# Single swaps in a minibinder against a Methylobacteriaceae DNA-binding protein

The target is a DNA-binding protein from Methylobacteriaceae, or possibly one domain of it.

Target sequence: MSANPQVHSPAQAPAVSSHAAVFDRIRNGLNVRVSDLAPVIGITEQGLYRAIREKRVEAISIGRAVFVPARVAAPLVGMRADAIAA

Starting binder sequence: SKLLRVEYEFEGSEDAIKRVKSNVEQIAESVDEIKMTIKKDGKKLNVTAIFEADEEFYEQLRKAFKSIAESYNARLRILSVEEQ

A model of the two together, with the target as the first chain:
Amino acid sequence: MSANPQVHSPAQAPAVSSHAAVFDRIRNGLNVRVSDLAPVIGITEQGLYRAIREKRVEAISIGRAVFVPARVAAPLVGMRADAIAA
Amino acid sequence: SKLLRVEYEFEGSEDAIKRVKSNVEQIAESVDEIKMTIKKDGKKLNVTAIFEADEEFYEQLRKAFKSIAESYNARLRILSVEEQ
Repeated sequence: MSANPQVHSPAQAPAVSSHAAVFDRIRNGLNVRVSDLAPVIGITEQGLYRAIREKRVEAISIGRAVFVPARVAAPLVGMRADAIAA
Repeated sequence: SKLLRVEYEFEGSEDAIKRVKSNVEQIAESVDEIKMTIKKDGKKLNVTAIFEADEEFYEQLRKAFKSIAESYNARLRILSVEEQ
């Protein structure tokens, strides 16, 4: 089975290494910080926080840290949910 | 100021506990206000967290751990809560 049949990564993204790191976290079932996820999906942190506030994106908050569960983040980065370890 | 010492136990499949452990470690690395000791034993993960006694912070952490447990079909128990 192909482990990752289709992943949308912008070839010219300035943060290519951070994109790969975020994809790796999601694939391994790890939650992703809003600050790391927003640039990968091409929106501002403010936009992602608004989506969270409007309950369009599920998140976990502890103190000042806000995380998006891997299962929620996967479709946002174009990853199939069944590609996640779980 | 007062500190809380809270002991948590997650229980689930070995694979589930692996994933729970990784997410708990992410919290430990990302949230400076908590000091954690994390011990994995196959189908169980024991977490001791020490942080300033604050009702809202305690509830945030409890909800986060519950969310992580539910994500991987693991069971969460709070074994003890002690003021230091």

All structures and outcomes described here are computed predictions, and no binding has been measured.

## 1. Q60→R

Binder Q60, in helix 2, rests against target I62 and hydrogen-bonds to the backbone of target G63. In the Q60→R variant, predicted recognition of the target is poorer than in the starting design. No reliable pose emerges, perhaps because the longer, charged arginine cannot reproduce glutamine's fit, and the swap is dropped.

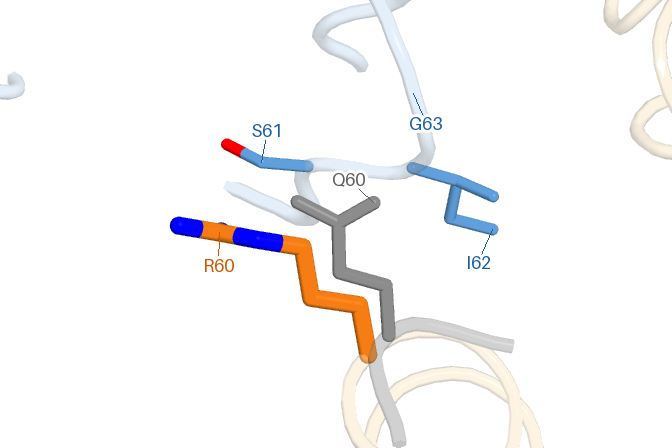
Q60→R is shown with the old side chain in gray, the new one in orange and target S61, I62 and G63 in blue. In every panel, a dashed line is a polar contact in that particular model; the description keeps to bonds found in a majority of the models.

## 2. A64→F

Binder A64, a turn further along helix 2, also touches target I62. Placed in the starting design, A64→F seems inconsequential for predicted binding. The ring reaches target N31, I62 and F67, and binder I27 gains contact with F67. There appears to be room for a larger nonpolar group but little benefit, so alanine stays.

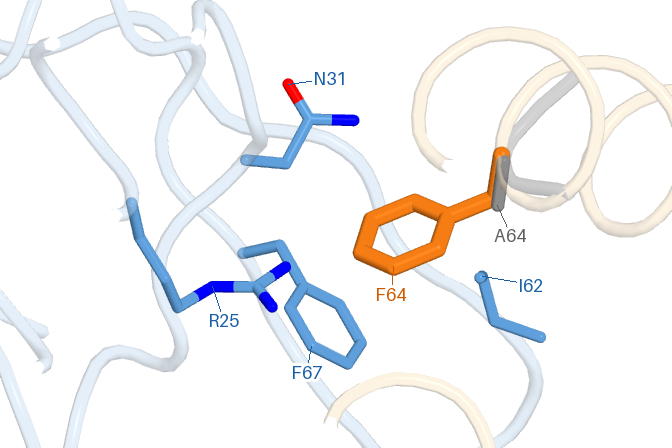
A64→F is shown with target R25, N31, I62 and F67, the old binder superposed on the new pose.

## 3. A64→D

This step gives the same small side chain beside target I62 a negative charge. With A64→D, the binder is predicted to hold the target less firmly than the starting design does. The complex cannot be modelled with confidence. Since alanine and phenylalanine are both accepted, the likely cost is burying a carboxylate against a nonpolar surface.

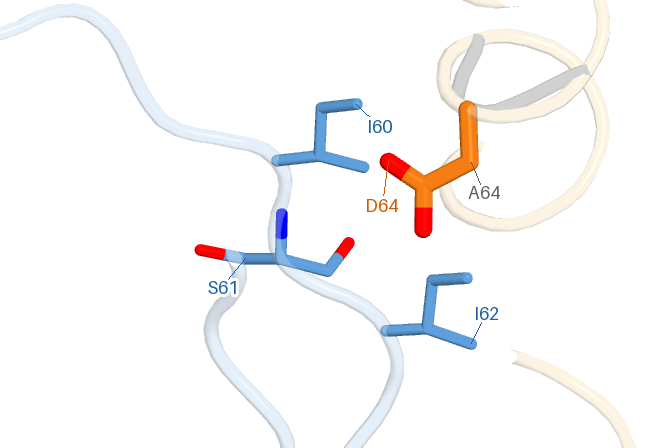
A64→D is shown with target I60, S61 and I62, the variant superposed on the earlier design's pose.

## 4. S22→D

Binder S22, in helix 1, only grazes target L30. In the S22→D variant, predicted recognition is greatly improved over the starting design. D22 forms a salt bridge with target R25 and lies against L30, and the charge pairing probably drives the gain.

Nearby, binder R19, N23 and I27 gain packing against target L30, N31 and F67, respectively. Binder N23 loses its hydrogen bond to the target G29 backbone, and binder Q26 its packing against N31. S22→D is carried forward.

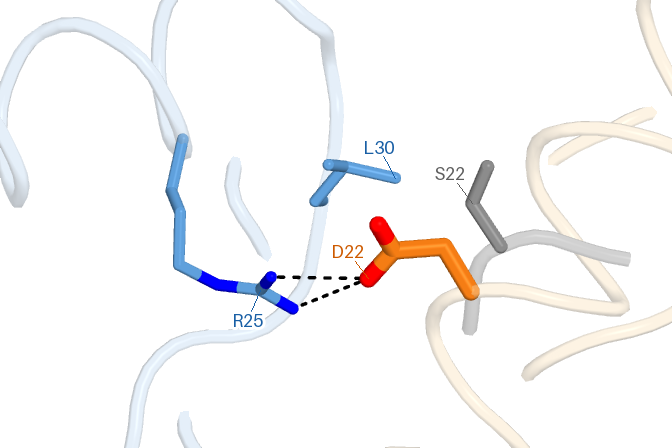
S22→D is shown with target R25 and L30.

## 5. R19→F

Binder R19, in helix 1, now touches target L30 and A85 and hydrogen-bonds to the backbone of A85 and A86. Placed in the best design so far, R19→F seems highly unfavorable to predicted binding. The ring contacts target N28 and A85 but cannot donate hydrogen bonds. Binder N23 shifts its packing from target N31 to L30, and binder D22 loses its salt bridge, suggesting that the damage spreads along the helix.

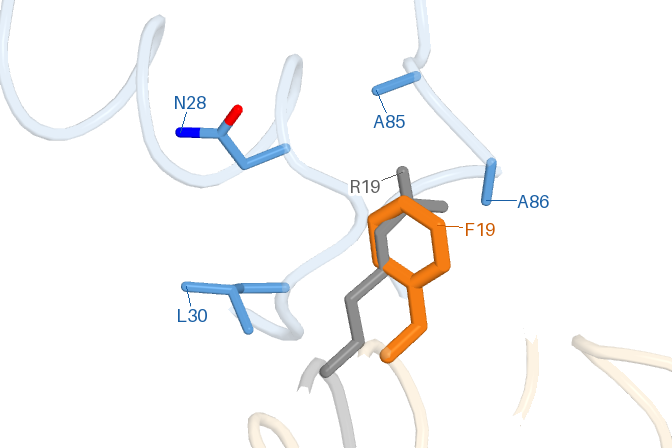
R19→F is shown with target N28, L30, A85 and A86.

## 6. R19→Q

Glutamine, polar but shorter and neutral, replaces the arginine that reaches target L30, A85 and A86. With R19→Q, the binder is expected to hold the target far less firmly than the best design so far. Q19 merely brushes target N28, packing rearranges along helix 1, and the bridge from binder D22 to target R25 again disappears. In this design, arginine may steady the pose that permits that bridge.

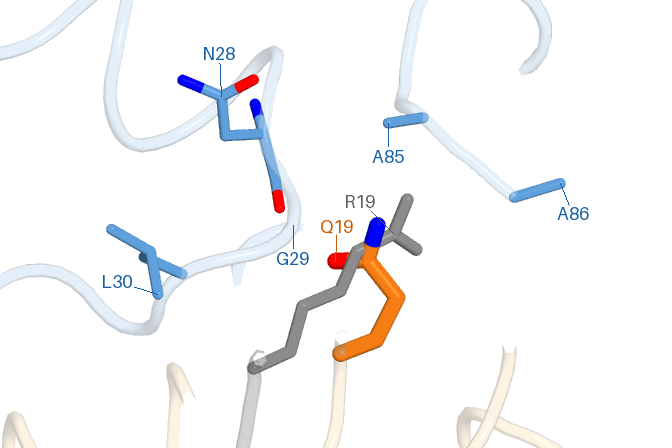
R19→Q is shown with target N28, G29, L30, A85 and A86.

## 7. Q26→W

Binder Q26, in helix 1, hydrogen-bonds to target R25 and the N31 backbone while lying against R33 and F67. In the Q26→W variant, predicted recognition is much poorer than in the best design so far. The binder finds no dependable placement. The bulky indole probably fits badly at a site that suits a slender amide.

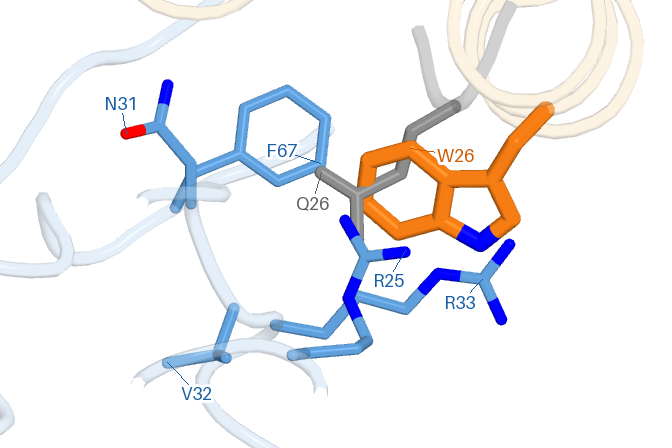
Q26→W is shown with target R25, N31, V32, R33 and F67.

## 8. Q26→E

Glutamate keeps the shape of binder Q26 and adds a negative charge near target R25 and R33. In the best design so far, Q26→E seems strongly unfavorable to computed binding. No trustworthy pose is available to explain this. One possibility is that the target N31 backbone needs a hydrogen-bond donor, which glutamine supplies and glutamate lacks.

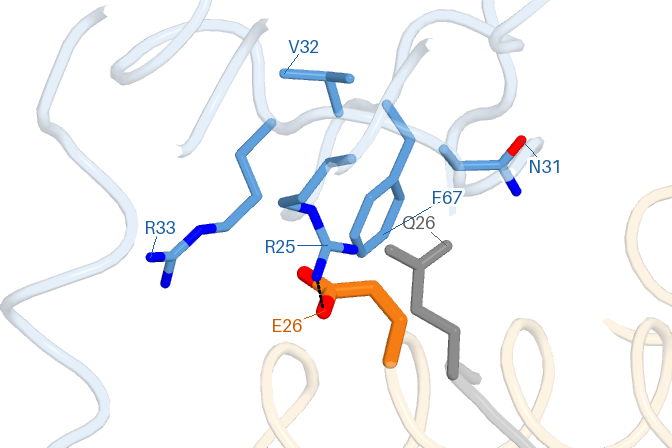
Q26→E is shown with target R25, N31, V32, R33 and F67.

## 9. Q60→R

This swap recurs with binder D22 present, where Q60 still meets target I62 and the G63 backbone. With Q60→R, the binder is predicted to hold the target much less firmly than the best design so far. The pose is again uncertain, suggesting that the gain in helix 1 cannot offset a poor fit in helix 2.

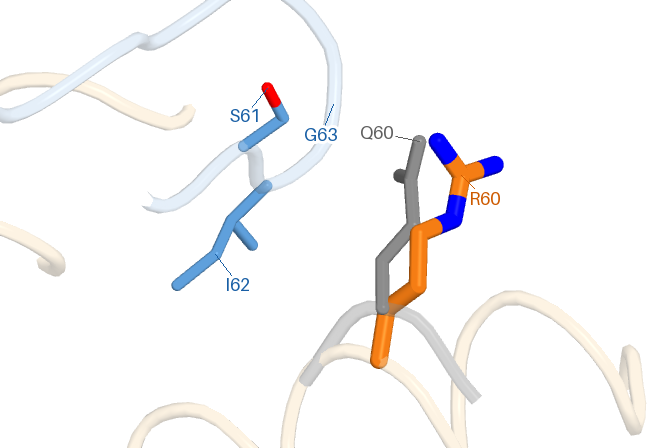
Q60→R is shown with target S61, I62 and G63.

## 10. Q26→V

A short, branched, nonpolar side chain replaces the glutamine that bonds to target R25 and N31. In the Q26→V variant, modelled recognition is far poorer than in the best design so far. V26 keeps only the contact with target F67. Binder R19 and D22 both leave target L30, and D22 loses its salt bridge. Taken with tryptophan and glutamate, this suggests that the site needs both glutamine's reach and its amide.

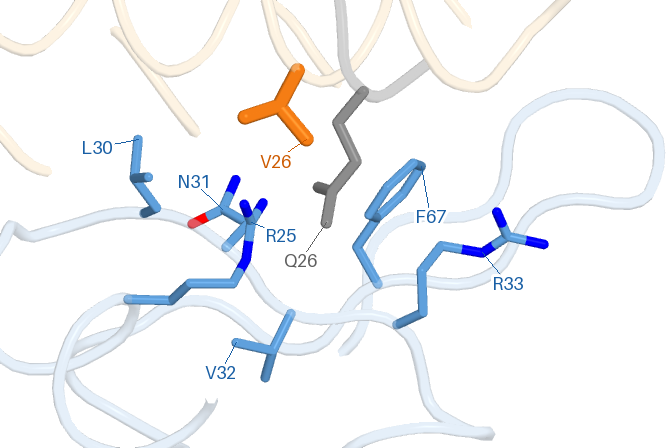
Q26→V is shown with target R25, L30, N31, V32, R33 and F67.

## 11. F57→L

Binder F57, in helix 2, sits against target I62 and G63. Placed in the best design so far, F57→L seems unfavorable to predicted binding. Leucine scarcely reaches either residue, so nonpolar character alone appears insufficient without the ring's size. Phenylalanine stays.

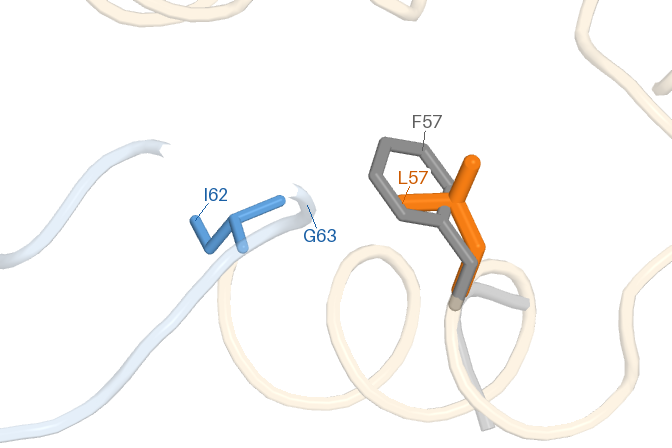
F57→L is shown with target I62 and G63, the old binder superposed on the new pose.

## 12. Y72→H

Binder Y72, in helix 2, touches target G29 and hydrogen-bonds to its backbone. With Y72→H, the binder is predicted to hold the target more firmly than the best design so far. Histidine preserves these interactions, and binder N23 gains contact with target L30. The smaller ring may sit more easily against this loop, though the contacts explain little of the gain. Y72→H is carried forward with S22→D.

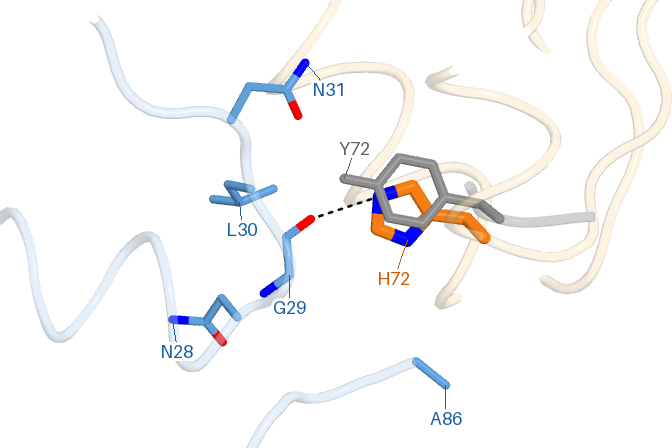
Y72→H is shown with target N28, G29, L30, N31 and A86.

## 13. N23→D

Binder N23, in helix 1, lies against target L30 and N31 and hydrogen-bonds to the N31 backbone. In the N23→D variant, predicted recognition is greatly improved over the best design so far. The similarly shaped aspartate keeps these contacts and joins binder D22 in pairing with target R25. The added salt bridge probably outweighs the loss of binder H72's hydrogen bond to target G29. N23→D is also kept.

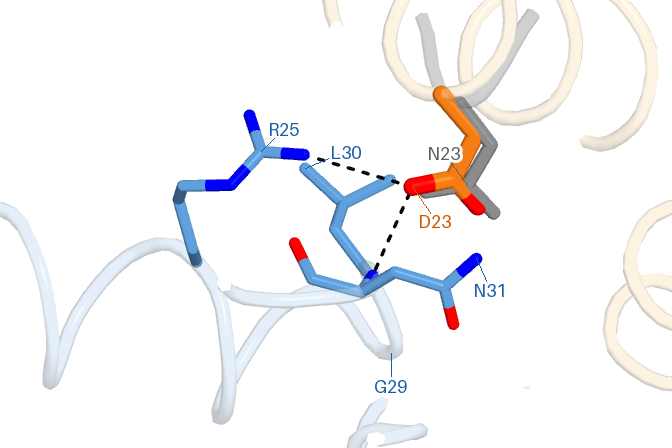
N23→D is shown with target R25, G29, L30 and N31.

## 14. D23→A

Alanine removes the carboxylate from binder D23, which engages target R25, L30 and N31. In the best design so far, D23→A seems highly unfavorable to predicted binding. No convincing complex results. This fits the view that asparagine provides the bond to the target backbone, aspartate adds charge pairing, and alanine offers neither. D23 stays.

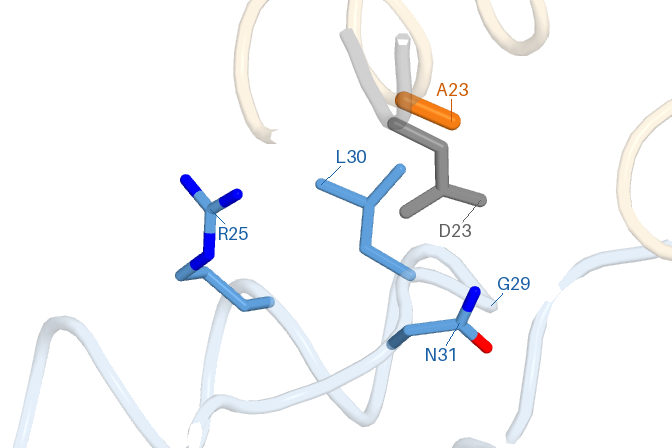
D23→A is shown with target R25, G29, L30 and N31.

## 15. R19→S

By this step, binder R19 touches only target L30 and no longer bonds to A85 or A86. With R19→S, the binder is expected to hold the target about as firmly as the best design so far. Serine makes only glancing contact with target N28 and L30. Binder D23 may now anchor the helix well enough to make arginine dispensable, but both the substitute and the background differ from steps 5 and 6, so the cause is unresolved. R19 is retained.

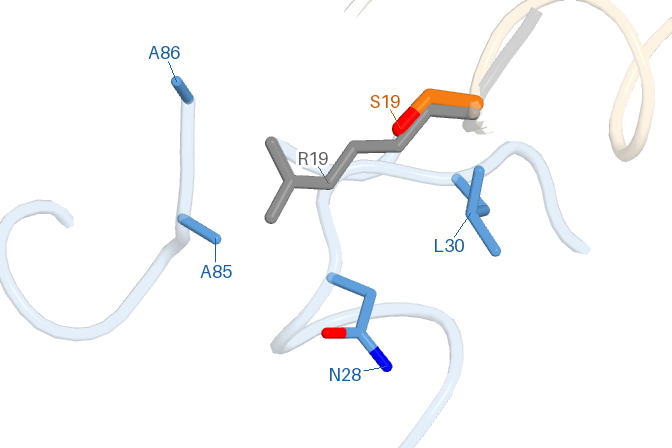
R19→S is shown with target N28, L30, A85 and A86.

## 16. L61→I

Binder L61, in helix 2, makes marginal contact with target I62. In the L61→I variant, predicted recognition is about equal to that of the best design so far. Isoleucine is just as peripheral, which probably explains the lack of effect, and the swap is not kept.

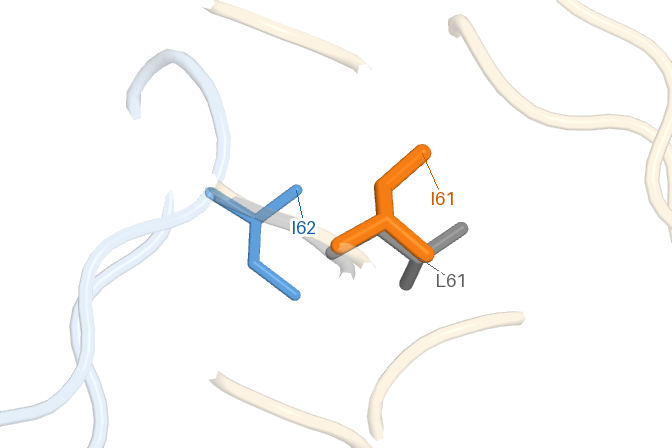
L61→I is shown with target I62.

## The final design and the target's preferences

The best design overall carries S22→D, N23→D and Y72→H. It has a confidently modelled interface and is predicted to bind far better than the starting design.

Final binder sequence: SKLLRVEYEFEGSEDAIKRVKDDVEQIAESVDEIKMTIKKDGKKLNVTAIFEADEEFYEQLRKAFKSIAESHNARLRILSVEEQ

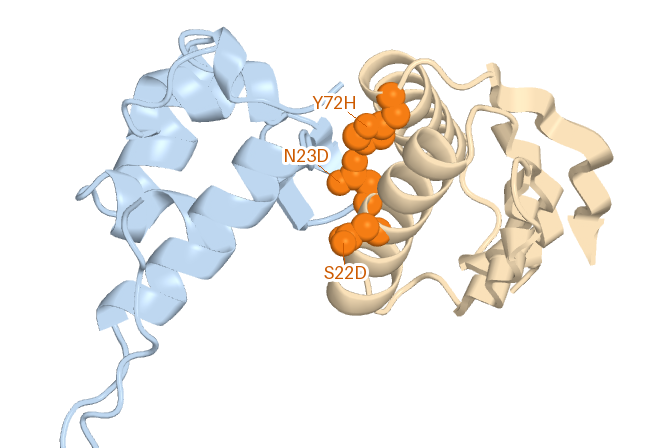
The final complex is shown with the target in pale blue, the binder in pale orange and the side chains changed from the start as orange spheres.

On binder helix 1, the predictions favor aspartates at positions 22 and 23, which pair with target R25 and rest against L30. They also favor glutamine at 26, bonded to target R25 and the N31 backbone, over tryptophan, valine or glutamate. Negative charge therefore appears useful at particular positions, and a nearby target arginine does not guarantee a gain. Arginine is the safest choice at binder position 19, although serine is tolerated in the final background.

Around target I62 and F67, the modelled interface is largely nonpolar and draws on binder I27, V31, F57 and A64, of which I27 and V31 are untested. On helix 2, the predictions favor phenylalanine over leucine at 57, glutamine at 60 to reach the target G63 backbone, a nonpolar residue at 64, and histidine over tyrosine at 72 beside target G29. They disfavor the charges tried next to target I62, namely arginine at binder position 60 and aspartate at 64.